We start with a 90-residue helical minibinder that lays two helices across the strands and loops of its target, while a third reaches a loop at the edge. The target is a secretion system C-terminal sorting domain-containing protein from a Flavobacteriales bacterium, possibly just one domain of it.

Here is the target: MIIQPTMLNTSSAIEIQIQENSGTMVIKYNPQTDRTIYDLCDLNGRVIQTGPIHQEETVLDISSLSARKYVMLIVDGDRVISQRVTLAA

And here is the starting binder: SEELRRRFRRVLEALKNGSPDEDDGIAILIPLFMRERGIEEIEEDEEEWERKKEEFKRRLRELIEEIEEEGMTAEEAVDALEEILEEVFQ

The two are predicted to dock like this:
């Protein structure tokens, strides 16, 4: 697995932790605006899951997702952060 | 909006520099466009969606090449990107 954070923003400490045995994903990101959202997207640009980011840790239920590659997109005002996420079987 | 245009500018600059690659660019730019236009409904036909995605990928590649070769301004590049998205996904 090659993790290559995108250089779309000025600086951001984003971390994604996957707990496949419990079907959860944790996004560690400190929002800078009160309107920050995440979009978990497939590689065709479809938004599979979306929700707000209100605090440093956001927990997602991913138990229904297929084992494949996704892109986590975080939109925080002008900041656009992306990271490829691979779910293993 | 001006915020969307700034986001597009940042993504185009990153794509020109080769990170992210165009596959990730598709996964970034399409959701940004759909959210701004209030398009919540996603087409259920996977083949139709894939055709639109491939068309957008092709045109995005052409735009990036034009930016690099022709000295297109950032504003012109964003205008072109918005037109491509509207034509492909309208």

Every structure and outcome here reflects a model's prediction of the interface rather than an experiment.

From the binder's second helix, Ile28, Pro31 and Leu32 cover a hydrophobic patch that includes target Leu73, Val75 and Val80. The first helix lies by target Asp78, and the third by target Asn44. Each mutant is built on the best design so far, the template, and compared with it.

The first mutant is Ile28Ala, at a second-helix residue resting on target Leu73 and Ser82. Predicted affinity falls sharply, and the model finds no reliable placement for the binder. Alanine is probably too small to cover this patch.

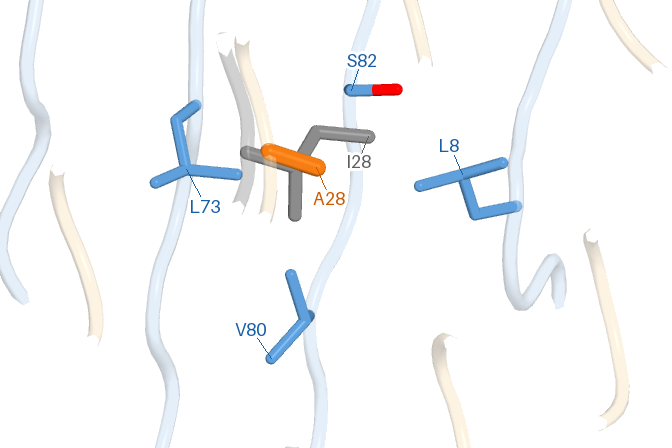
Ile28Ala near target Leu73, Val80 and Ser82, with the old side chain gray, the new one orange and target residues blue. The close-ups each come from a single predicted structure, whose polar contacts are dashed; only those that persist from model to model count as bonds in the text.

Further along that helix comes Arg35Asn. The arginine lies against target Ile37, forms a salt bridge with target Asp39 and hydrogen-bonds to target Thr50. The predicted effect is strongly negative. Asparagine manages only a hydrogen bond to target Asp39, suggesting that this site needs reach and positive charge.

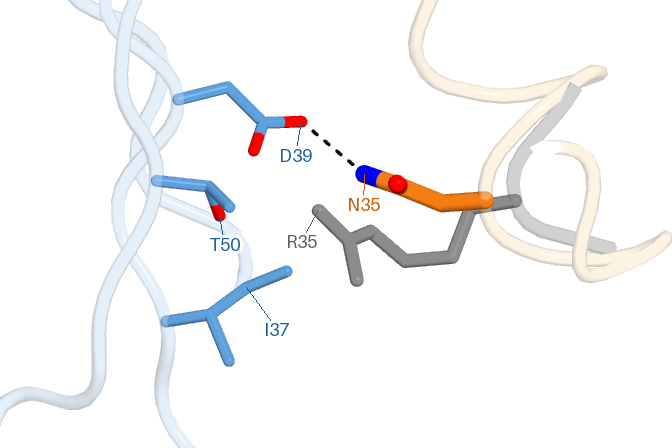
Arg35Asn beside target Ile37, Asp39 and Thr50.

Pro31Ala changes a residue nestled among target Cys41, Gly45, Val47 and Leu73. Predicted affinity rises, and this becomes the template. Alanine only grazes those residues, while binder Ala27 shifts to target Leu43 and binder Ile28 picks up target Val71. Alanine suits a helix better than proline, which may let this one settle more comfortably.

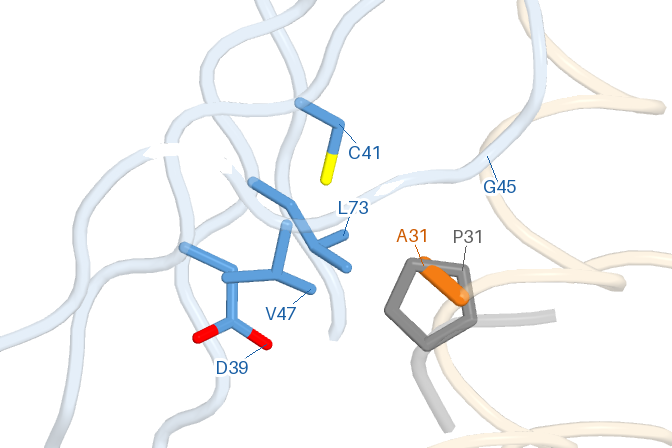
Pro31Ala among target Cys41, Gly45, Val47 and Leu73.

Now take Arg10Ser/Ala31Asp/Arg35Glu. Arg10, in the first helix, hydrogen-bonds to the backbone of target Asp78, Ala31 faces the hydrophobic patch, and Arg35 pairs with target Asp39. The result is a large fall in predicted affinity, with no dependable bound arrangement. Burying a carboxylate and setting another against an aspartate are both plausible costs, though we cannot separate the three substitutions.

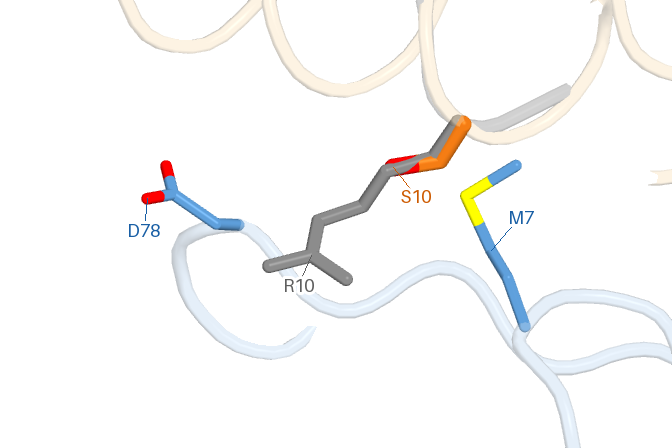
Arg10Ser near target Met7 and Asp78, with the mutant laid onto the earlier design's pose.

Arg9Met alters a first-helix residue with no lasting target contact. The predicted effect is positive, so Met9 is carried forward. It makes no steady contact either, and the interface does not explain the gain.

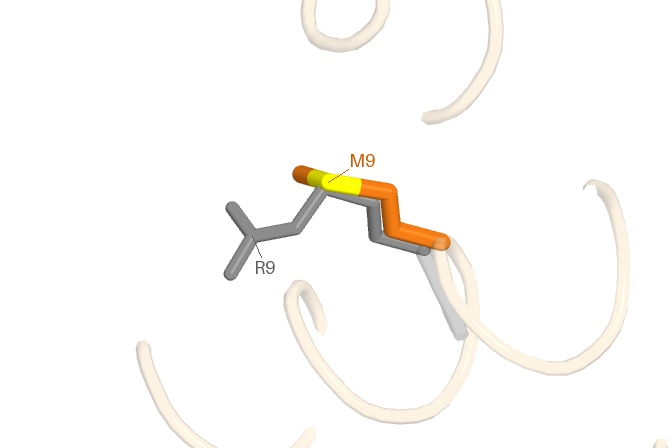
Arg9Met, with no target residue close enough to draw.

In Arg7Thr, we replace a first-helix arginine that stretches over target Val75, Asp78 and Val80 and hydrogen-bonds to the backbone of target Gly77. Predicted affinity falls steeply. Threonine retains only target Val80, and a new salt bridge from binder Arg10 to target Asp78 does not compensate. The short, branched side chain probably leaves too much surface uncovered.

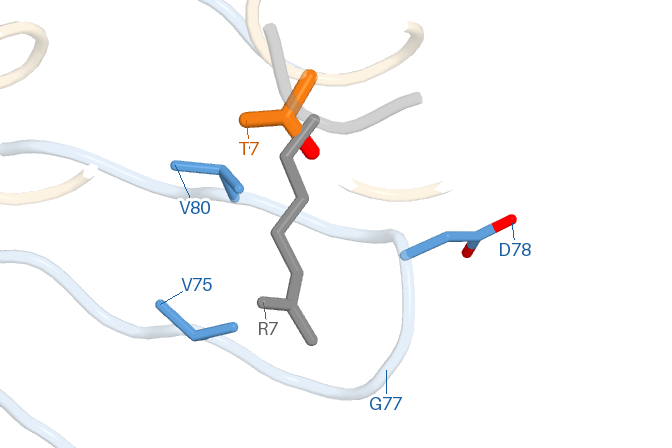
Arg7Thr beside target Val75, Gly77, Asp78 and Val80.

Ala31Leu returns to the alanine that skims target Cys41, Gly45, Val47 and Leu73. Here the predicted effect is strongly negative. Leucine presses against all of them and target Asp39, but binder Leu32 loses target Leu73 and binder Arg7 loses its packing against target Asp78. The extra bulk may prop the binder away from the surface.

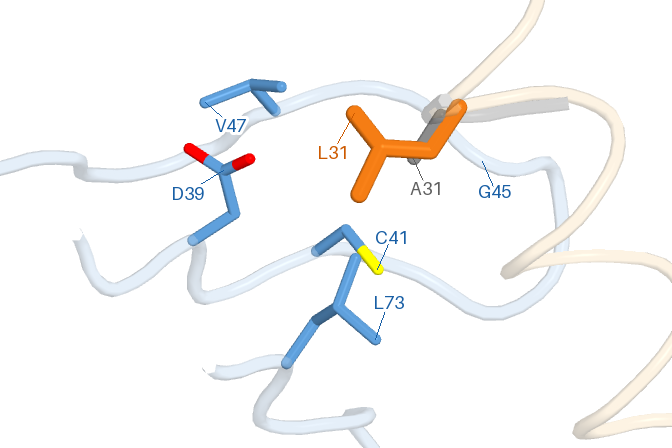
Ala31Leu among target Asp39, Cys41, Gly45, Val47 and Leu73.

Glu3Leu/Ala27Ile involves two helices. Glu3, in the first, forms a salt bridge with the target's own Arg35, and Ala27, in the second, touches target Leu43. Predicted affinity falls a long way. Leu3 meets target Gly77 and Asp78, and Ile27 adds target Val71, which binder Asp24 and Ile28 both lose. The missing salt bridge, crowding at position 27, or both could be responsible.

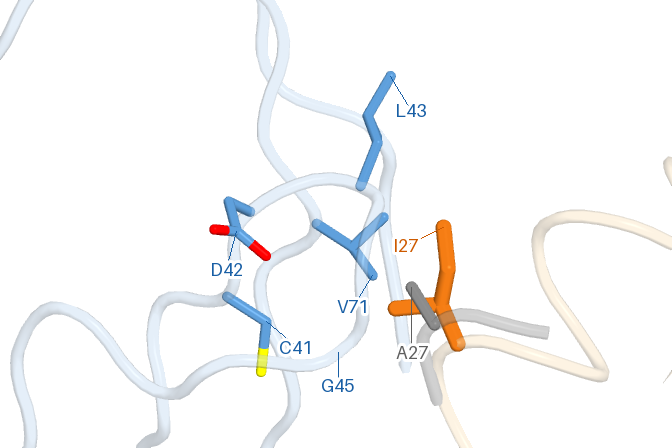
Ala27Ile near target Leu43, Gly45 and Val71.

Glu3Leu/Ile28Ala changes the same salt-bridging glutamate along with the isoleucine that now covers target Val71, Leu73 and Ser82. The predicted effect is large and negative. Leu3 rests on target Asp78, and Ala28 scarcely reaches target Leu73. Given its earlier result alone, Ile28Ala could be enough to explain this.

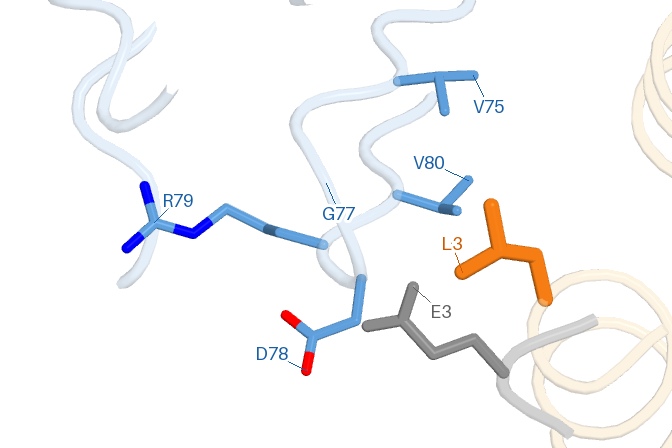
Glu3Leu near target Gly77 and Asp78, with the old binder laid onto the new pose.

Ala27Leu changes only the alanine against target Leu43. Predicted affinity falls heavily. Leucine reaches target Leu43 and Asn44, but binder Asp24 and Ile28 leave target Val71, and binder Leu32 leaves target Leu73. As with isoleucine, a larger residue here seems to gain contacts at its neighbors' expense.

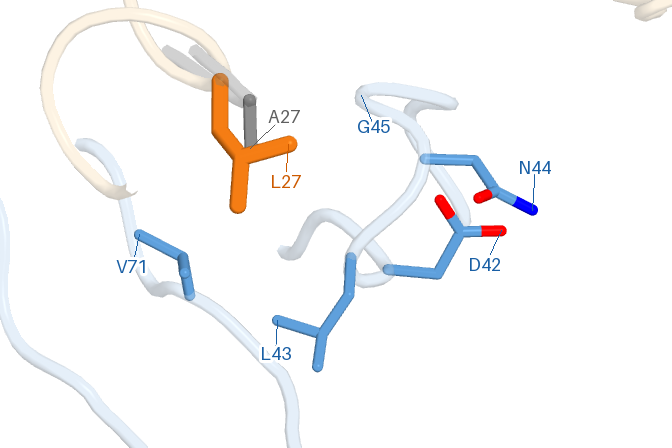
Ala27Leu near target Leu43, Asn44 and Val71.

Next is Arg10Gln/Lys57Arg. Arg10 leans on target Asp78 and bonds to its backbone, while Lys57, in the third helix, has no steady target contact. Predicted affinity rises, and both substitutions join the template. Gln10 hydrogen-bonds to the backbones of target Asp78 and Val80 and lies against target Arg79, whereas Arg57 stays off the interface. Glutamine's amide can both donate and accept hydrogen bonds, a plausible source of the gain, although neither substitution is tested alone.

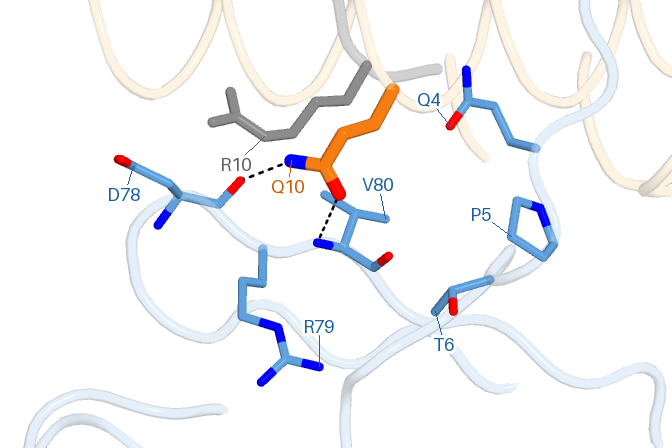
Arg10Gln beside target Asp78, Arg79 and Val80.

In Arg6Glu/Leu32Asn, the first-helix arginine forms a salt bridge with target Asp78, and the leucine sits on target Leu73 and Val80. The predicted effect is severely negative, and the binder's position becomes uncertain. Charge repulsion and a polar group on a hydrophobic patch may each contribute.

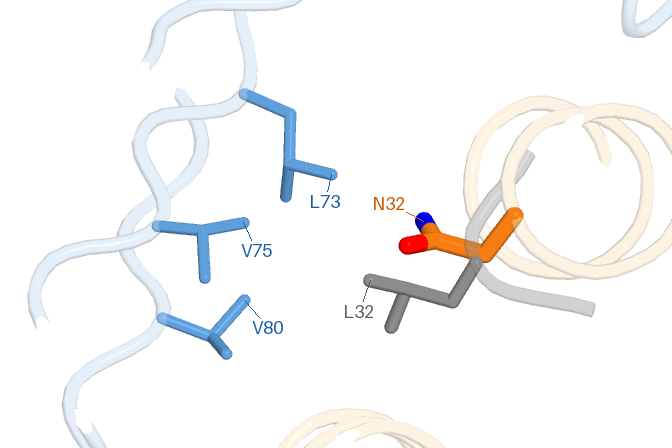
Leu32Asn by target Leu73, Val75 and Val80.

Arg7Met/Glu40Leu replaces the arginine contacting target Val75, Gly77 and Val80, plus a loop glutamate with no steady target partner. Predicted affinity is essentially unchanged, and the template stays. Met7 lacks the backbone hydrogen bond but spreads over target Val75, Asp78, Arg79 and Val80, while Leu40 finds no lasting contact. Set beside threonine, this suggests that length matters more than charge at position 7.

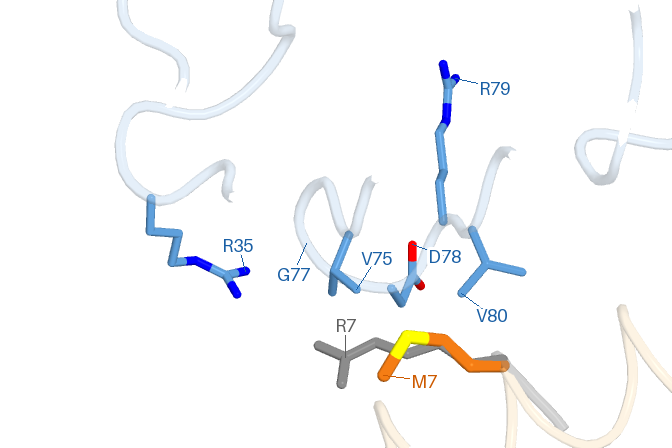
Arg7Met beside target Val75, Asp78, Arg79 and Val80.

Trp49Phe takes us to the third helix, where tryptophan rests on target Asn44 and hydrogen-bonds to its backbone. Predicted affinity falls sharply, and no convincing complex emerges. Phenylalanine's ring cannot donate that bond, but without a reliable structure this is only a tentative explanation, and only for this template.

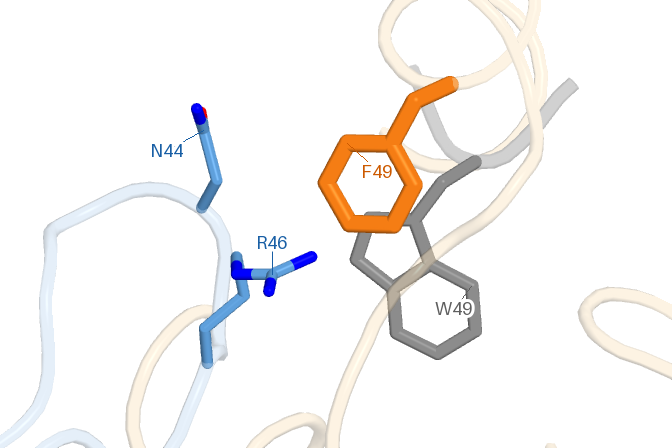
Trp49Phe near target Asn44 and Arg46.

Arg7Met/Ser19Glu/Pro20Ile changes the arginine over target Val75 and Val80 together with the loop after the first helix, where Ser19 has no steady contact and Pro20 brushes target Ser82. The predicted effect is positive, and all three are carried forward. Met7 packs as it did before, Glu19 grazes target Met7 and Asn9, and Ile20 lightly meets target Leu8 and Ser82. Since the earlier Arg7Met mutant is neutral, the loop may contribute, but such faint contacts do not establish why.

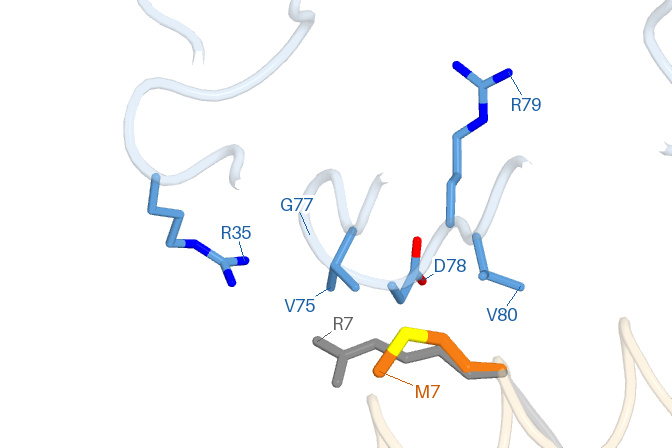
Arg7Met, from the triple mutant, beside target Val75, Asp78, Arg79 and Val80.

Glu44Ile alters a binder loop residue with no stable hold on the target. Predicted affinity holds level, so we keep the template. Isoleucine just brushes target Arg46, apparently too lightly to matter.

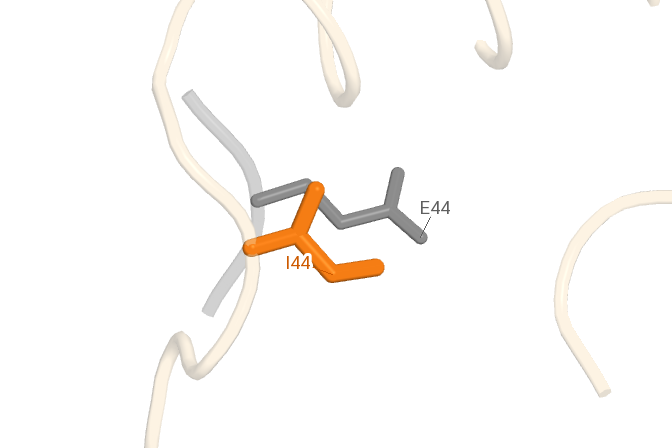
Glu44Ile, with no target residue near enough to show.

Consider Asp21Glu/Met34Leu/Glu50Arg. The loop residue Asp21 forms a salt bridge with target Arg84, second-helix Met34 has no steady contact, and third-helix Glu50 grazes target Asn44. The predicted effect is neutral, and none is kept. Glu21 only skims target Arg84, Leu34 brushes target Gly45, and Arg50 makes no lasting contact. That salt bridge may be dispensable, unless the other substitutions offset its loss.

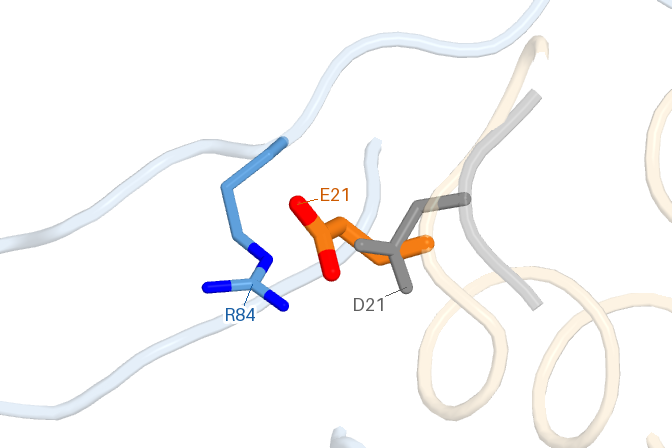
Asp21Glu beside target Arg84.

Ile28Val/Trp49Phe changes the isoleucine on target Val71, Leu73 and Ser82 and the tryptophan bonded to target Asn44. Predicted affinity hardly moves, and the template stands. Val28 retains target Leu73, and Phe49 rests on target Asn44 without the hydrogen bond. Valine may preserve enough hydrophobic bulk where alanine does not.

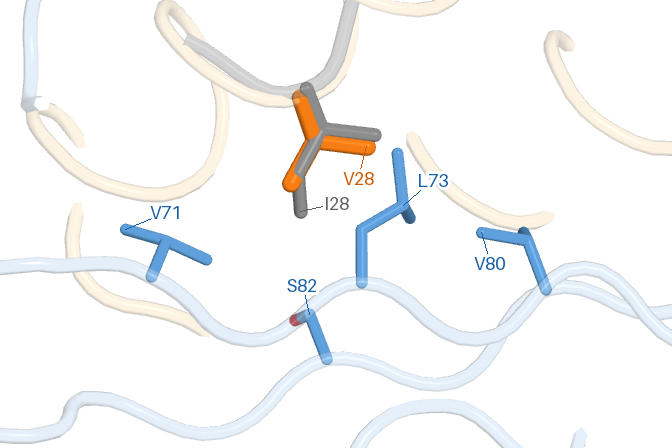
Ile28Val near target Val71, Leu73, Val80 and Ser82.

Now Trp49Phe is made alone on this template, again replacing the ring that bonds to target Asn44. The predicted effect is neutral, and tryptophan stays. Phe49 still lies against that asparagine, which binder Ile30 now also touches, and binder Ala14 gains target Leu8. The same substitution is very costly before Arg7Met/Ser19Glu/Pro20Ile, so those changes may make the interface less dependent on this hydrogen bond.

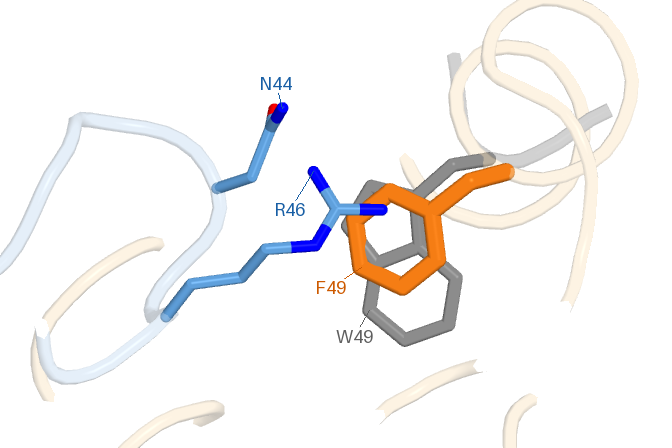
Trp49Phe on the later template, near target Asn44 and Arg46.

The best design overall is therefore Arg7Met/Arg9Met/Arg10Gln/Ser19Glu/Pro20Ile/Pro31Ala/Lys57Arg, with a confidently modelled interface and predicted affinity far above the start.

Its sequence is: SEELRRMFMQVLEALKNGEIDEDDGIAILIALFMRERGIEEIEEDEEEWERKKEEFRRRLRELIEEIEEEGMTAEEAVDALEEILEEVFQ

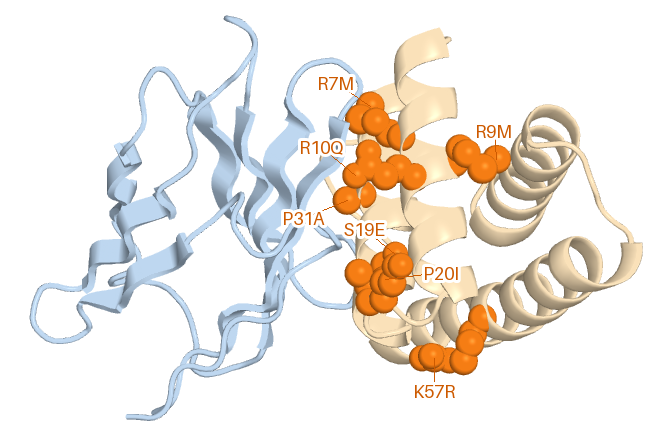
The whole final complex, with the target pale blue, the binder pale orange and side chains that differ from the start as orange spheres.

So what does this target want? Along the binder's second helix, the predictions favor medium-sized hydrophobic residues at 28 and 32 over target Leu73, small alanines at 27 and 31, and arginine at 35 reaching target Asp39. In the first helix, they favor a long side chain such as methionine at 7 and, less certainly, glutamine at 10 against the target backbone, with Glu3 and Arg6 pairing with target Arg35 and Asp78. At the edges, the best model has binder Asp21 and Asp24 meeting target Arg84, and binder Trp49 and Lys53 holding target Asn44, with phenylalanine tolerated at 49 only in the later background.

The predictions argue against bulk at 27 or 31, cutting 28 back to alanine, and short side chains at 7 or 35. From combined substitutions, they also caution against polar groups on the hydrophobic patch and acidic residues facing target Asp39 or Asp78.